Designing a nanobody against aq_1176

This site on aq_1176, an uncharacterized protein from Aquifex aeolicus, poses a mixed chemical problem. Its strands and loops place greasy valine, leucine and aromatic side chains among acids and histidines. A binder has to cover the nonpolar surface while leaving the polar groups in water or giving them hydrogen-bond partners. Every structure and binding verdict here is predicted from a modelled interface, not measured.

Target sequence: MATKAIPKEQWEKYFDNLSKNLPAVEVQLEVVDKEIGDQVEVEYSPLLGLSYDPKDDVFEIQFRETHDHLIYHPKEIYVEEEDGKITTIEVVDKEGTRYILRIKPAIPLPE

Starting nanobody: ELQLVESGGGLVQAGGSLTVSCAASGFPISGLYAGWSRQAPGKERELVAMIKPDGSIKYADTVEGRFTISRDNAKNTLYLQMNSLKPEDTAMYYCVAIPWGLLGRKVPLKFYWGQGTQVTVSG

Modelled complex:
């Protein structure tokens, strides 16, 4: 298992490539507030795509059965890998809120 | 944009009951992860209760069995009914929510907070 920080200059291409070849997967989302320490857990939902728009500085999560969800001003993005596949993506925004996306089944690394 | 306004706080004697309300605007309450956080003087905020869009509920151990969270989708309002109140329940009570989404709309995924309502339990 390895955790990698993705450099910000690579985010747009990284997630575009990831989403281009995205297999049928579901994502559990947790939102963790730094002040109260509690998190909001969302059940696994079918994922359509992930993207980063550098012009608006926004990370977007697209689910099939719900709406597009926007994380403004992401500061750090980490990817957890196991056996050459991605199991978890963590986004940290500028206010310190952590967004943890657990992916099932694990997905291939982007080219 | 989602706005949250609390009301119904006040002074109540120990052992008494009080209900606080949170009026939501700009987003349907049925699409929110919504709850109550409290902050006592000199203490950190504590999440007290949360209701999910699917209706499932979670309580802090300190209030379970005494507090009941509910929502009225028609009035777009969240409630916290507090029974068997103790002096240690004295705090500013904040409504807190995360929008989960509306079909065909892009939704900010962040915490929204109200300004709070004071609950004071005497005796």
């Amino acid at each position: 298992m390895a955790t990698k920080a993705i450099p910000k200059e690579q985010w747009e291409k990284y997630f575009d490539n990831l989403s281009k070849n995205l297999p049928a997967v579901e994502v559990q989302l947790e939102v963790v507030d730094k002040e109260i320490g509690d998190q909001v857990e969302v059940e696994y939902s079918p994922l359509l795509g992930l993207s980063y728009d550098p012009k608006d500085d926004v990370f977007e999560i697209q689910f099939r059965e719900t709406h597009d969800h926007l994380i403004y001003h992401p500061k750090e993005i980490y990817v957890e890998e196991e056996d050459g596949k991605i199991t978890t993506i963590e986004v940290v925004d500028k206010e310190g809120t952590r967004y943890i996306l657990r992916i099932k089944p694990a997905i291939p690394l982007p080219e | 944009e989602l706005q949250l306004v609390e009301s119904g706080g006040g002074l109540v004697q120990a052992g008494g009951s009080l209900t606080v309300s949170c009026a939501a605007s700009g987003f349907p309450i049925s699409g929110l992860y919504a709850g109550w956080s409290r902050q006592a003087p000199g203490k950190e905020r504590e999440l007290v209760a949360m209701i999910k869009p699917d209706g499932s509920i979670k309580y802090a151990d300190t209030v379970e069995g005494r507090f009941t969270i509910s929502r009225d989708n028609a009035k777009n309002t969240l409630y916290l009914q507090m029974n068997s109140l103790k002096p240690e329940d004295t705090a500013m009570y904040y409504c807190v929510a995360i929008p989960w989404g509306l079909l065909g709309r892009k939704v900010p995924l962040k915490f929204y907070w109200g300004q709070g309502t004071q609950v004071t339990v005497s005796g």

Numbering is sequential along each chain, not by an antibody scheme. At the start, the binder's CDR3 loop pairs its backbone with target Asp68 and Leu70 and lays Ile98, Trp100, Leu109 and Phe111 against the strands. Each design is compared with the parent, meaning the best design so far.

1. Q: Does K106Y disrupt the binder's association with the target?

A: No, predicted association is unaffected. In CDR3, Lys106 forms a salt bridge with target Glu60 and rests against target Asp68 and Leu70. Tyrosine keeps the packing but loses the bridge, which suggests that the charge is dispensable. The parent stays.

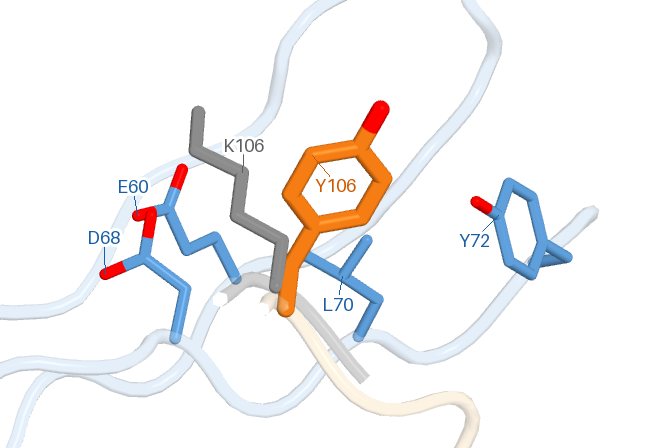
K106Y, with the old side chain gray, the new one orange, and target Glu60, Asp68, Leu70 and Tyr72 blue. These views use one predicted model apiece and draw its polar contacts as dashes; the text counts only contacts that most of the models share.

2. Q: In terms of binding, is L102V + L103P an improvement or a regression over the parent?

A: Neither; it is predicted to perform on par. Both CDR3 positions face target His67. Val102 makes a backbone hydrogen bond to it where leucine only grazed it, and Pro103 keeps the existing packing. Neither mutation is kept.

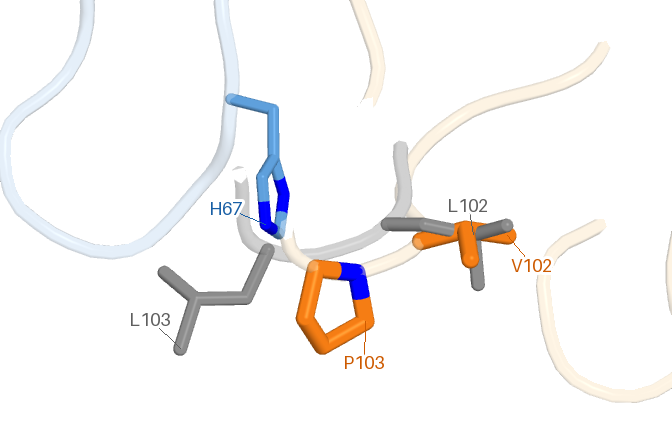
L102V + L103P beside target His67.

3. Q: What's the binding verdict on K106S?

A: Indifferent: no real change is predicted. The short serine still reaches target Leu70 but gives up target Asp68 and the Glu60 salt bridge. New contacts elsewhere, including a bridge from binder Lys58 to target Glu41, may compensate. Lysine stays.

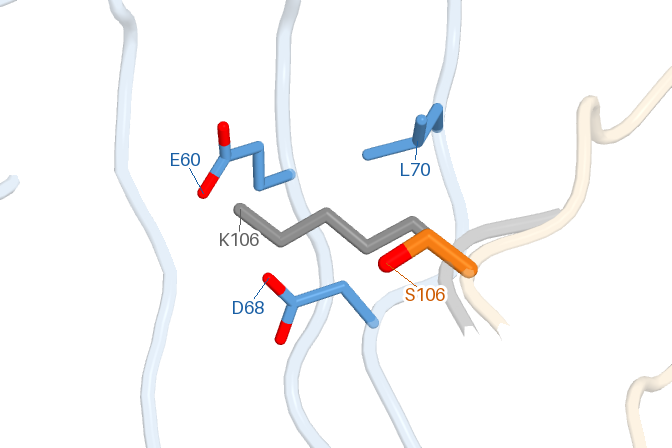
K106S with target Glu60, Asp68 and Leu70.

4. Q: Judge the L102F design: does binding to the target drop?

A: No, predicted binding holds steady. Where leucine hardly met the target, phenylalanine lies against target Glu65 and His67, and its backbone hydrogen-bonds to His67. Covering this polar loop with a nonpolar ring apparently earns little, and the parent stays.

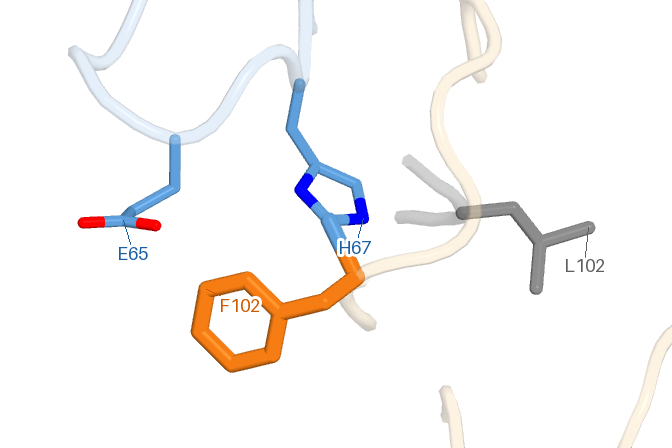
L102F with target Glu65 and His67.

5. Q: After the L103P mutation, does binding to the target go down?

A: No, it stays level in the model. Proline only brushes target His67, which leucine leaned on, while binder Val107 gains contact with target His67 and His69. The leucine seems unnecessary, but the parent is unchanged.

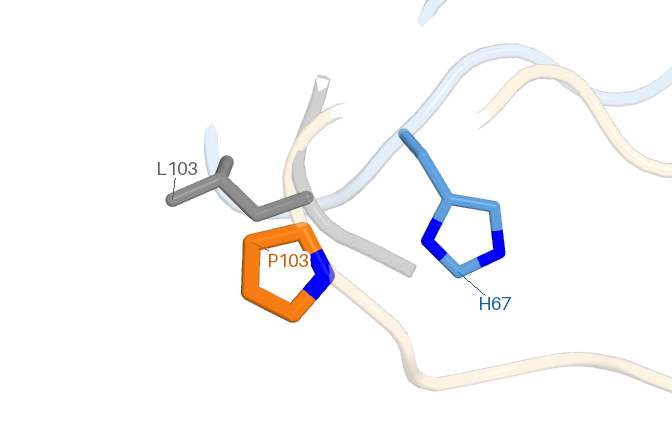
L103P beside target His67.

6. Q: Does Y33F + P108D affect how the binder binds the target?

A: It seems to: predicted binding improves, and this design becomes the parent. In CDR1, Phe33 covers target Val40 and Val42 as tyrosine did, and in CDR3, Asp108 takes over proline's contact with target Tyr72. Binder Arg45 also gains a salt bridge to target Glu35. Shedding a hydroxyl may suit the greasy valines, but this design cannot divide the credit between its mutations.

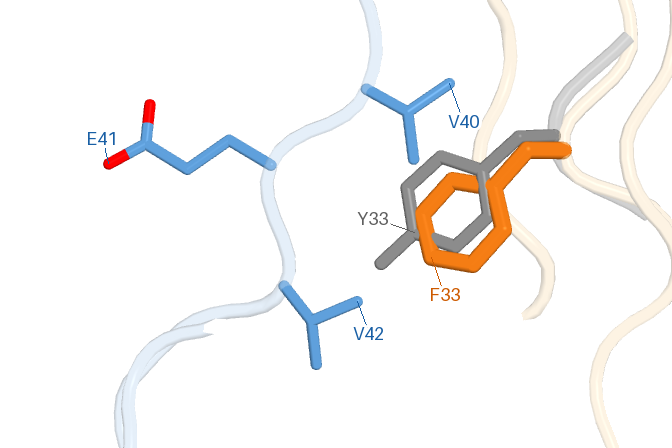
Y33F with target Val40, Glu41 and Val42.

7. Q: Does F33R + K52N disrupt the binder's association with the target?

A: Yes, predicted association is severely disrupted, and the parent stays. Binder Phe33 had covered target Val40 and Val42, and Lys52 in CDR2 had hydrogen-bonded to the backbone of target Glu41. The mutant cannot be placed reliably, so its contacts are unknown. A charge facing the valines is a plausible cause, though losing the lysine may also matter.

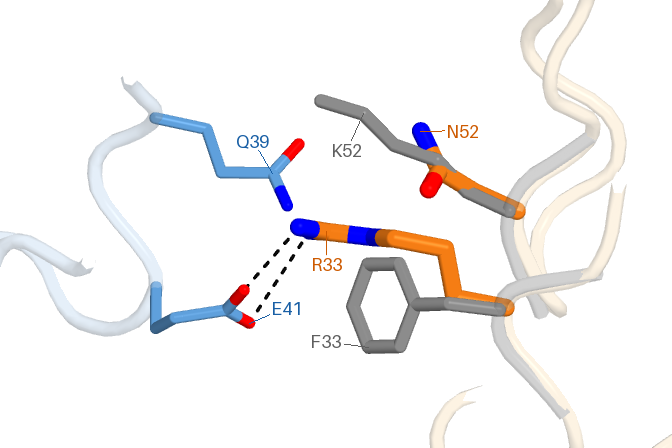
F33R + K52N, with the old binder laid onto the new pose, near target Gln39 and Glu41.

8. Q: Is K106S an improvement or a regression over the current parent?

A: Neither; computed binding is on par. In this parent, binder Lys106 forms its salt bridge with target Asp68. Serine retains only the contact with target Leu70, and nothing is gained elsewhere, so the bridge appears to add little. The mutation is not kept.

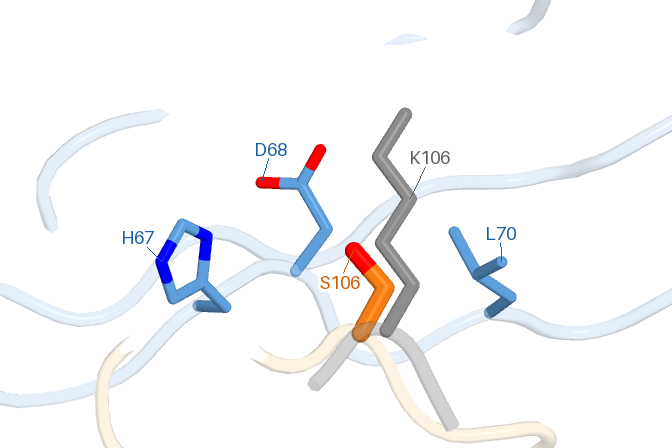
K106S with target His67, Asp68 and Leu70.

9. Q: What's the binding verdict on W100F + G101L?

A: Indifferent: no real change is expected. In CDR3, Phe100 keeps tryptophan's contacts with target Val42, Phe63 and His69 but no longer reaches Leu29. Leu101 meets target Thr66, and the backbone hydrogen bond to target His69 passes from binder position 101 to 100. Gains and losses may cancel, and the parent stays.

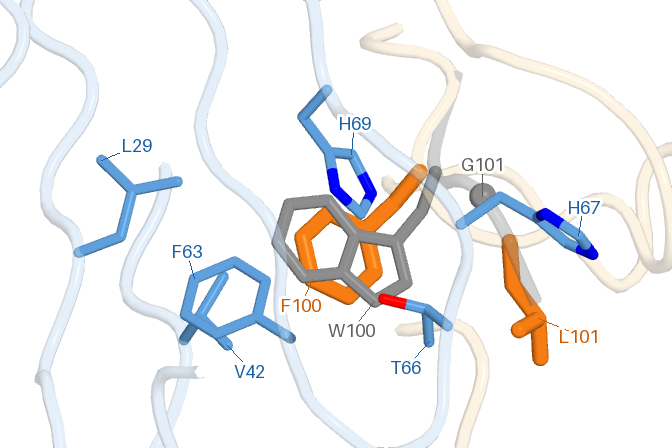
W100F + G101L with target Leu29, Val42, Phe63, Thr66 and His69.

10. Q: Judge the F33Y + I98L design: does binding to the target drop?

A: No, modelled binding holds steady. The restored Tyr33 sits on target Val40 and Val42, as phenylalanine did, and Leu98 in CDR3 keeps isoleucine's contacts with target Val31 and Val40. The mutations could each be neutral or could offset one another. The pair is not kept.

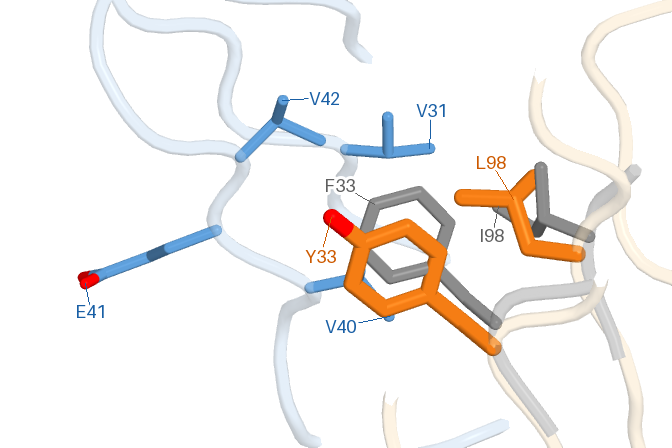
F33Y + I98L with target Val31, Val40, Glu41 and Val42.

11. Q: After the R105N mutation, does binding to the target go down?

A: Yes, predicted binding goes down, so arginine stays. Either residue at this CDR3 position only skims target His67 and Asp68, so direct contacts do not explain the loss. Elsewhere, the bridge from binder Arg45 to target Glu35 disappears as other polar contacts form. Arg105 may offer longer-range attraction to this acidic surface.

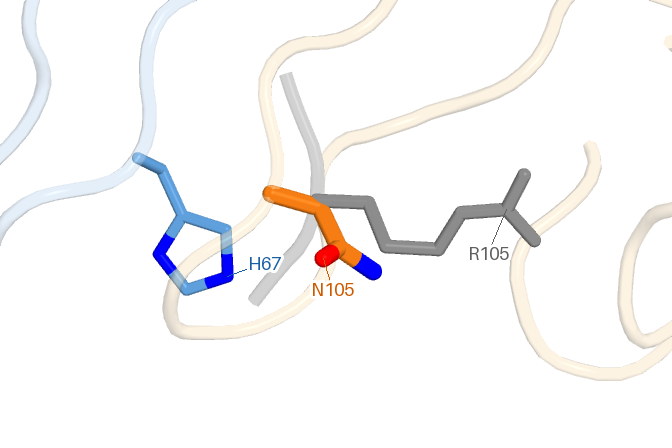
R105N beside target His67.

12. Q: Does I98L alone affect how the binder binds the target?

A: It seems to: predicted binding improves, giving a new parent. Leucine touches target Val31 and Val40 more lightly than isoleucine did, but binder Leu47, Val96 and Phe111 all gain contact with target Ile36. Moving the side chain's branch point may let these neighbors settle around Ile36. Design 10 differs only by having Tyr33 and showed no gain, which suggests that phenylalanine is preferred there.

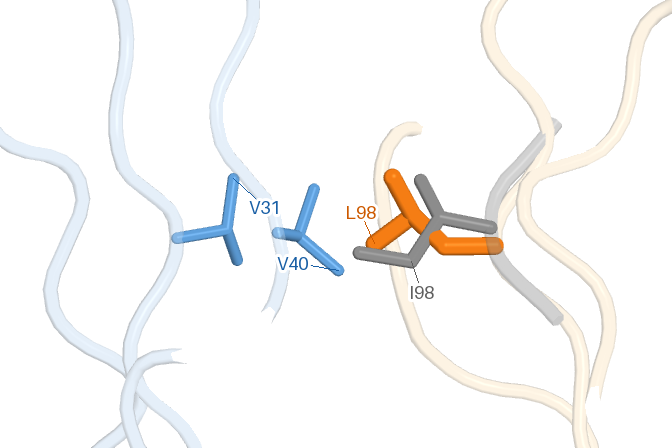
I98L with target Val31 and Val40.

13. Q: Does F111W disrupt the binder's association with the target?

A: No, predicted association is promoted, and the mutation is carried forward. In CDR3, Trp111 keeps phenylalanine's contacts with target Asp33, Ile36 and Val40 but loses Val31. Binder Leu98 firms up against target Val40, and binder Arg45 regains its bridge to target Glu35. The broad indole, with its polar NH, may suit this border between greasy and acidic residues.

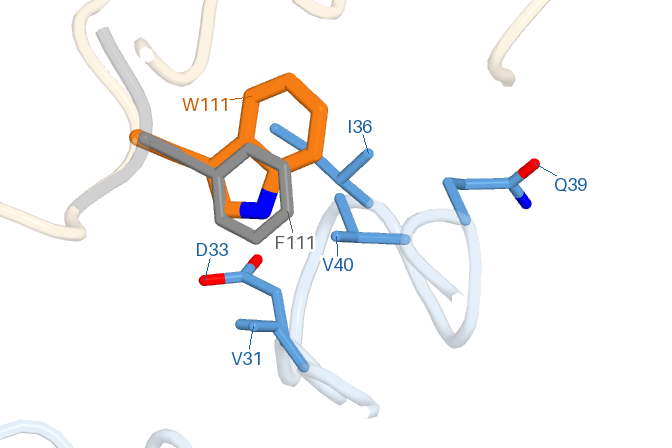
F111W with target Val31, Asp33, Ile36, Gln39 and Val40.

14. Q: In terms of binding, is L98M + K106H an improvement or a regression over the parent?

A: A predicted regression, so both mutations are dropped. Met98 meets target Val31 and Val40, as leucine did. His106 stays against target Asp68 and Leu70 but trades the Glu60 salt bridge for a hydrogen bond to Asp68. Because binder position 106 tolerated tyrosine and serine, suspicion falls on the flexible methionine, though neither mutation is tested alone.

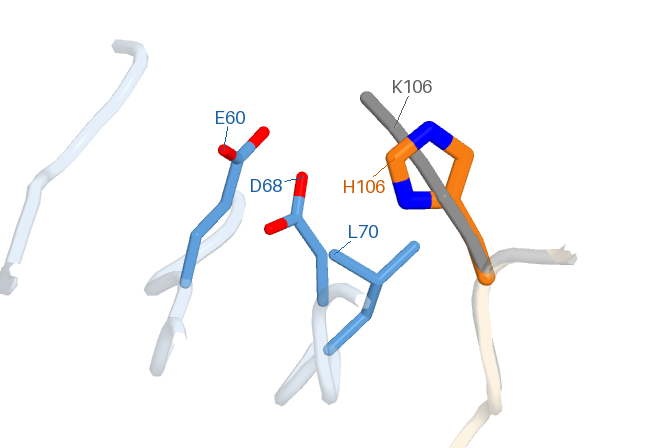
K106H with target Glu60, Asp68 and Leu70.

15. Q: What's the binding verdict on G101L?

A: Unfavorable: weaker binding is predicted, and glycine stays. Leucine presses on target Thr66, which glycine scarcely reached, but binder Leu98 loses target Val31 and Val40, and binder Leu47 loses target Ile36. A side chain here may shift the binder off that nonpolar patch. Design 9 tolerated it, perhaps because of the smaller Phe100 or the different parent.

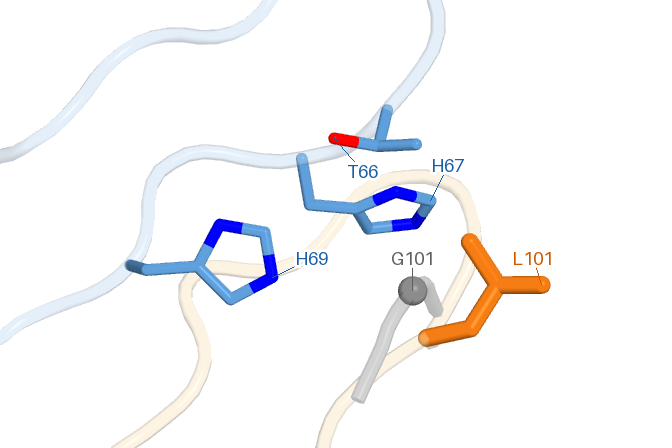
G101L with target Thr66, His67 and His69.

16. Q: Judge the L102T + L103P design: does binding to the target drop?

A: No, predicted binding climbs, and this design becomes the parent. Both leucines made only glancing contact with the target. Now Pro103 rests against target His67, while Thr102 lightly touches target Thr66 and His67. Threonine may suit this polar loop, and proline may stiffen CDR3. L103P was neutral in the starting design, alone or with L102V, so the gain may depend on threonine, the pairing or the newer parent.

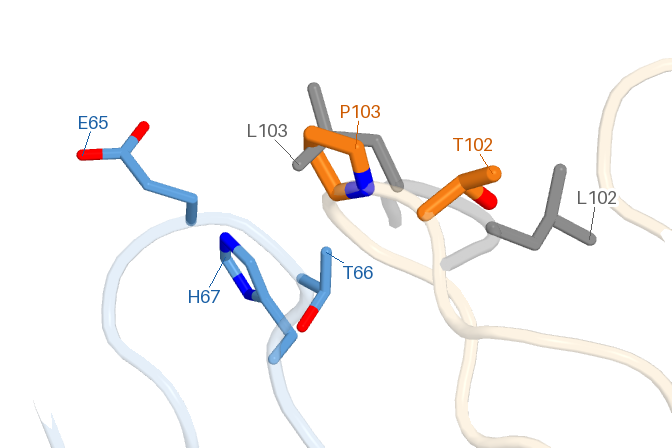
L102T + L103P with target Glu65, Thr66 and His67.

17. Q: After the G101M mutation, does binding to the target go down?

A: Yes, computed binding goes down, and the parent stays. Methionine only grazes target Thr66, and the backbone hydrogen bond to target His69 moves from binder Gly101 to Trp100. Binder Leu98 loses target Val40, and binder Pro103 loses target His67. As with leucine, bulk next to Trp100 seems to unsettle packing elsewhere.

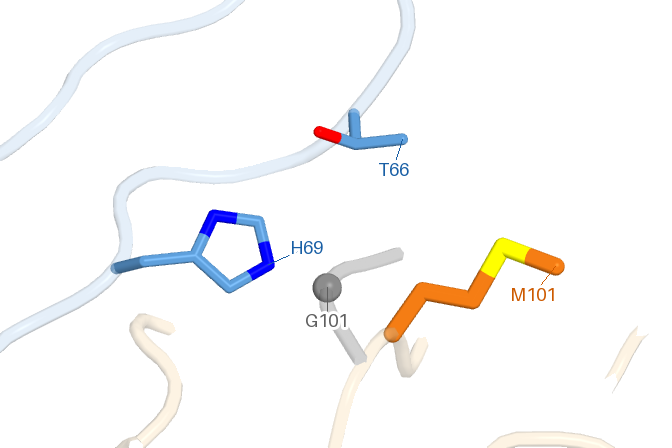
G101M with target Thr66 and His69.

18. Q: Does L109W affect how the binder binds the target?

A: It seems to: predicted binding weakens sharply, so leucine stays. In CDR3, Trp109 keeps leucine's packing with target His69 and Tyr99 and its backbone hydrogen bonds to target Leu70 and Tyr99, and adds contacts with target Leu29, Val31, Ile61 and Ile71. Meanwhile, binder Gly101 and Val107 lose contacts with target His69, and the loop forms new backbone bonds to target Thr66 and His67. The ring may be too large for this pocket, so its added contacts could reflect crowding.

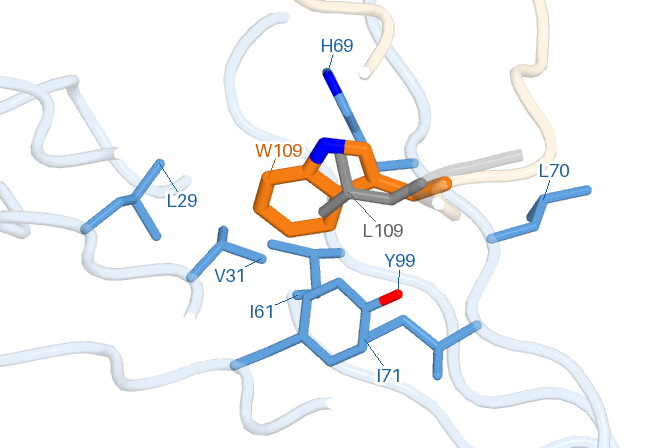
L109W with target Leu29, Val31, Ile61, His69, Leu70, Ile71 and Tyr99.

The best design overall is design 16, carrying Y33F + I98L + L102T + L103P + P108D + F111W. It is predicted to bind far better than the start, and its interface is modelled with confidence.

Final sequence: ELQLVESGGGLVQAGGSLTVSCAASGFPISGLFAGWSRQAPGKERELVAMIKPDGSIKYADTVEGRFTISRDNAKNTLYLQMNSLKPEDTAMYYCVALPWGTPGRKVDLKWYWGQGTQVTVSG

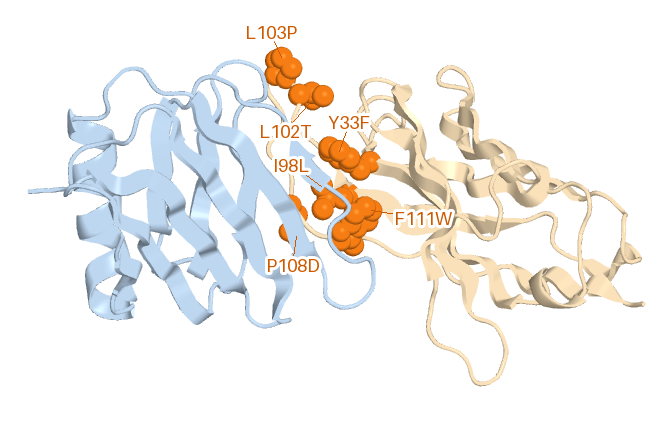
The whole final complex, with the target pale blue, the binder pale orange and the side chains that differ from the start as orange spheres.

What does this target want from a binder? The predictions favor a CDR3 whose Val107 and Leu109 pair their backbone with target Asp68 and Leu70, supported by well-fitted nonpolar side chains. These are binder Phe33 over target Val40 and Val42, binder Leu98 over target Val31 and Val40, an aromatic residue at binder position 100 against target Phe63 and His69, and binder Trp111 across target Asp33, Ile36 and Val40.

Around that core, the predictions favor the binder's Gly101 and Arg105, and Thr102 together with Pro103. Its Asp108 is accepted but never tested alone, and position 106 can do without a salt bridge. They disfavor tryptophan at binder position 109, bulk at 101 beside Trp100, asparagine at 105, and the pairs F33R + K52N and L98M + K106H. In these models, how well a side chain fits appears to matter more than how much of the target it touches.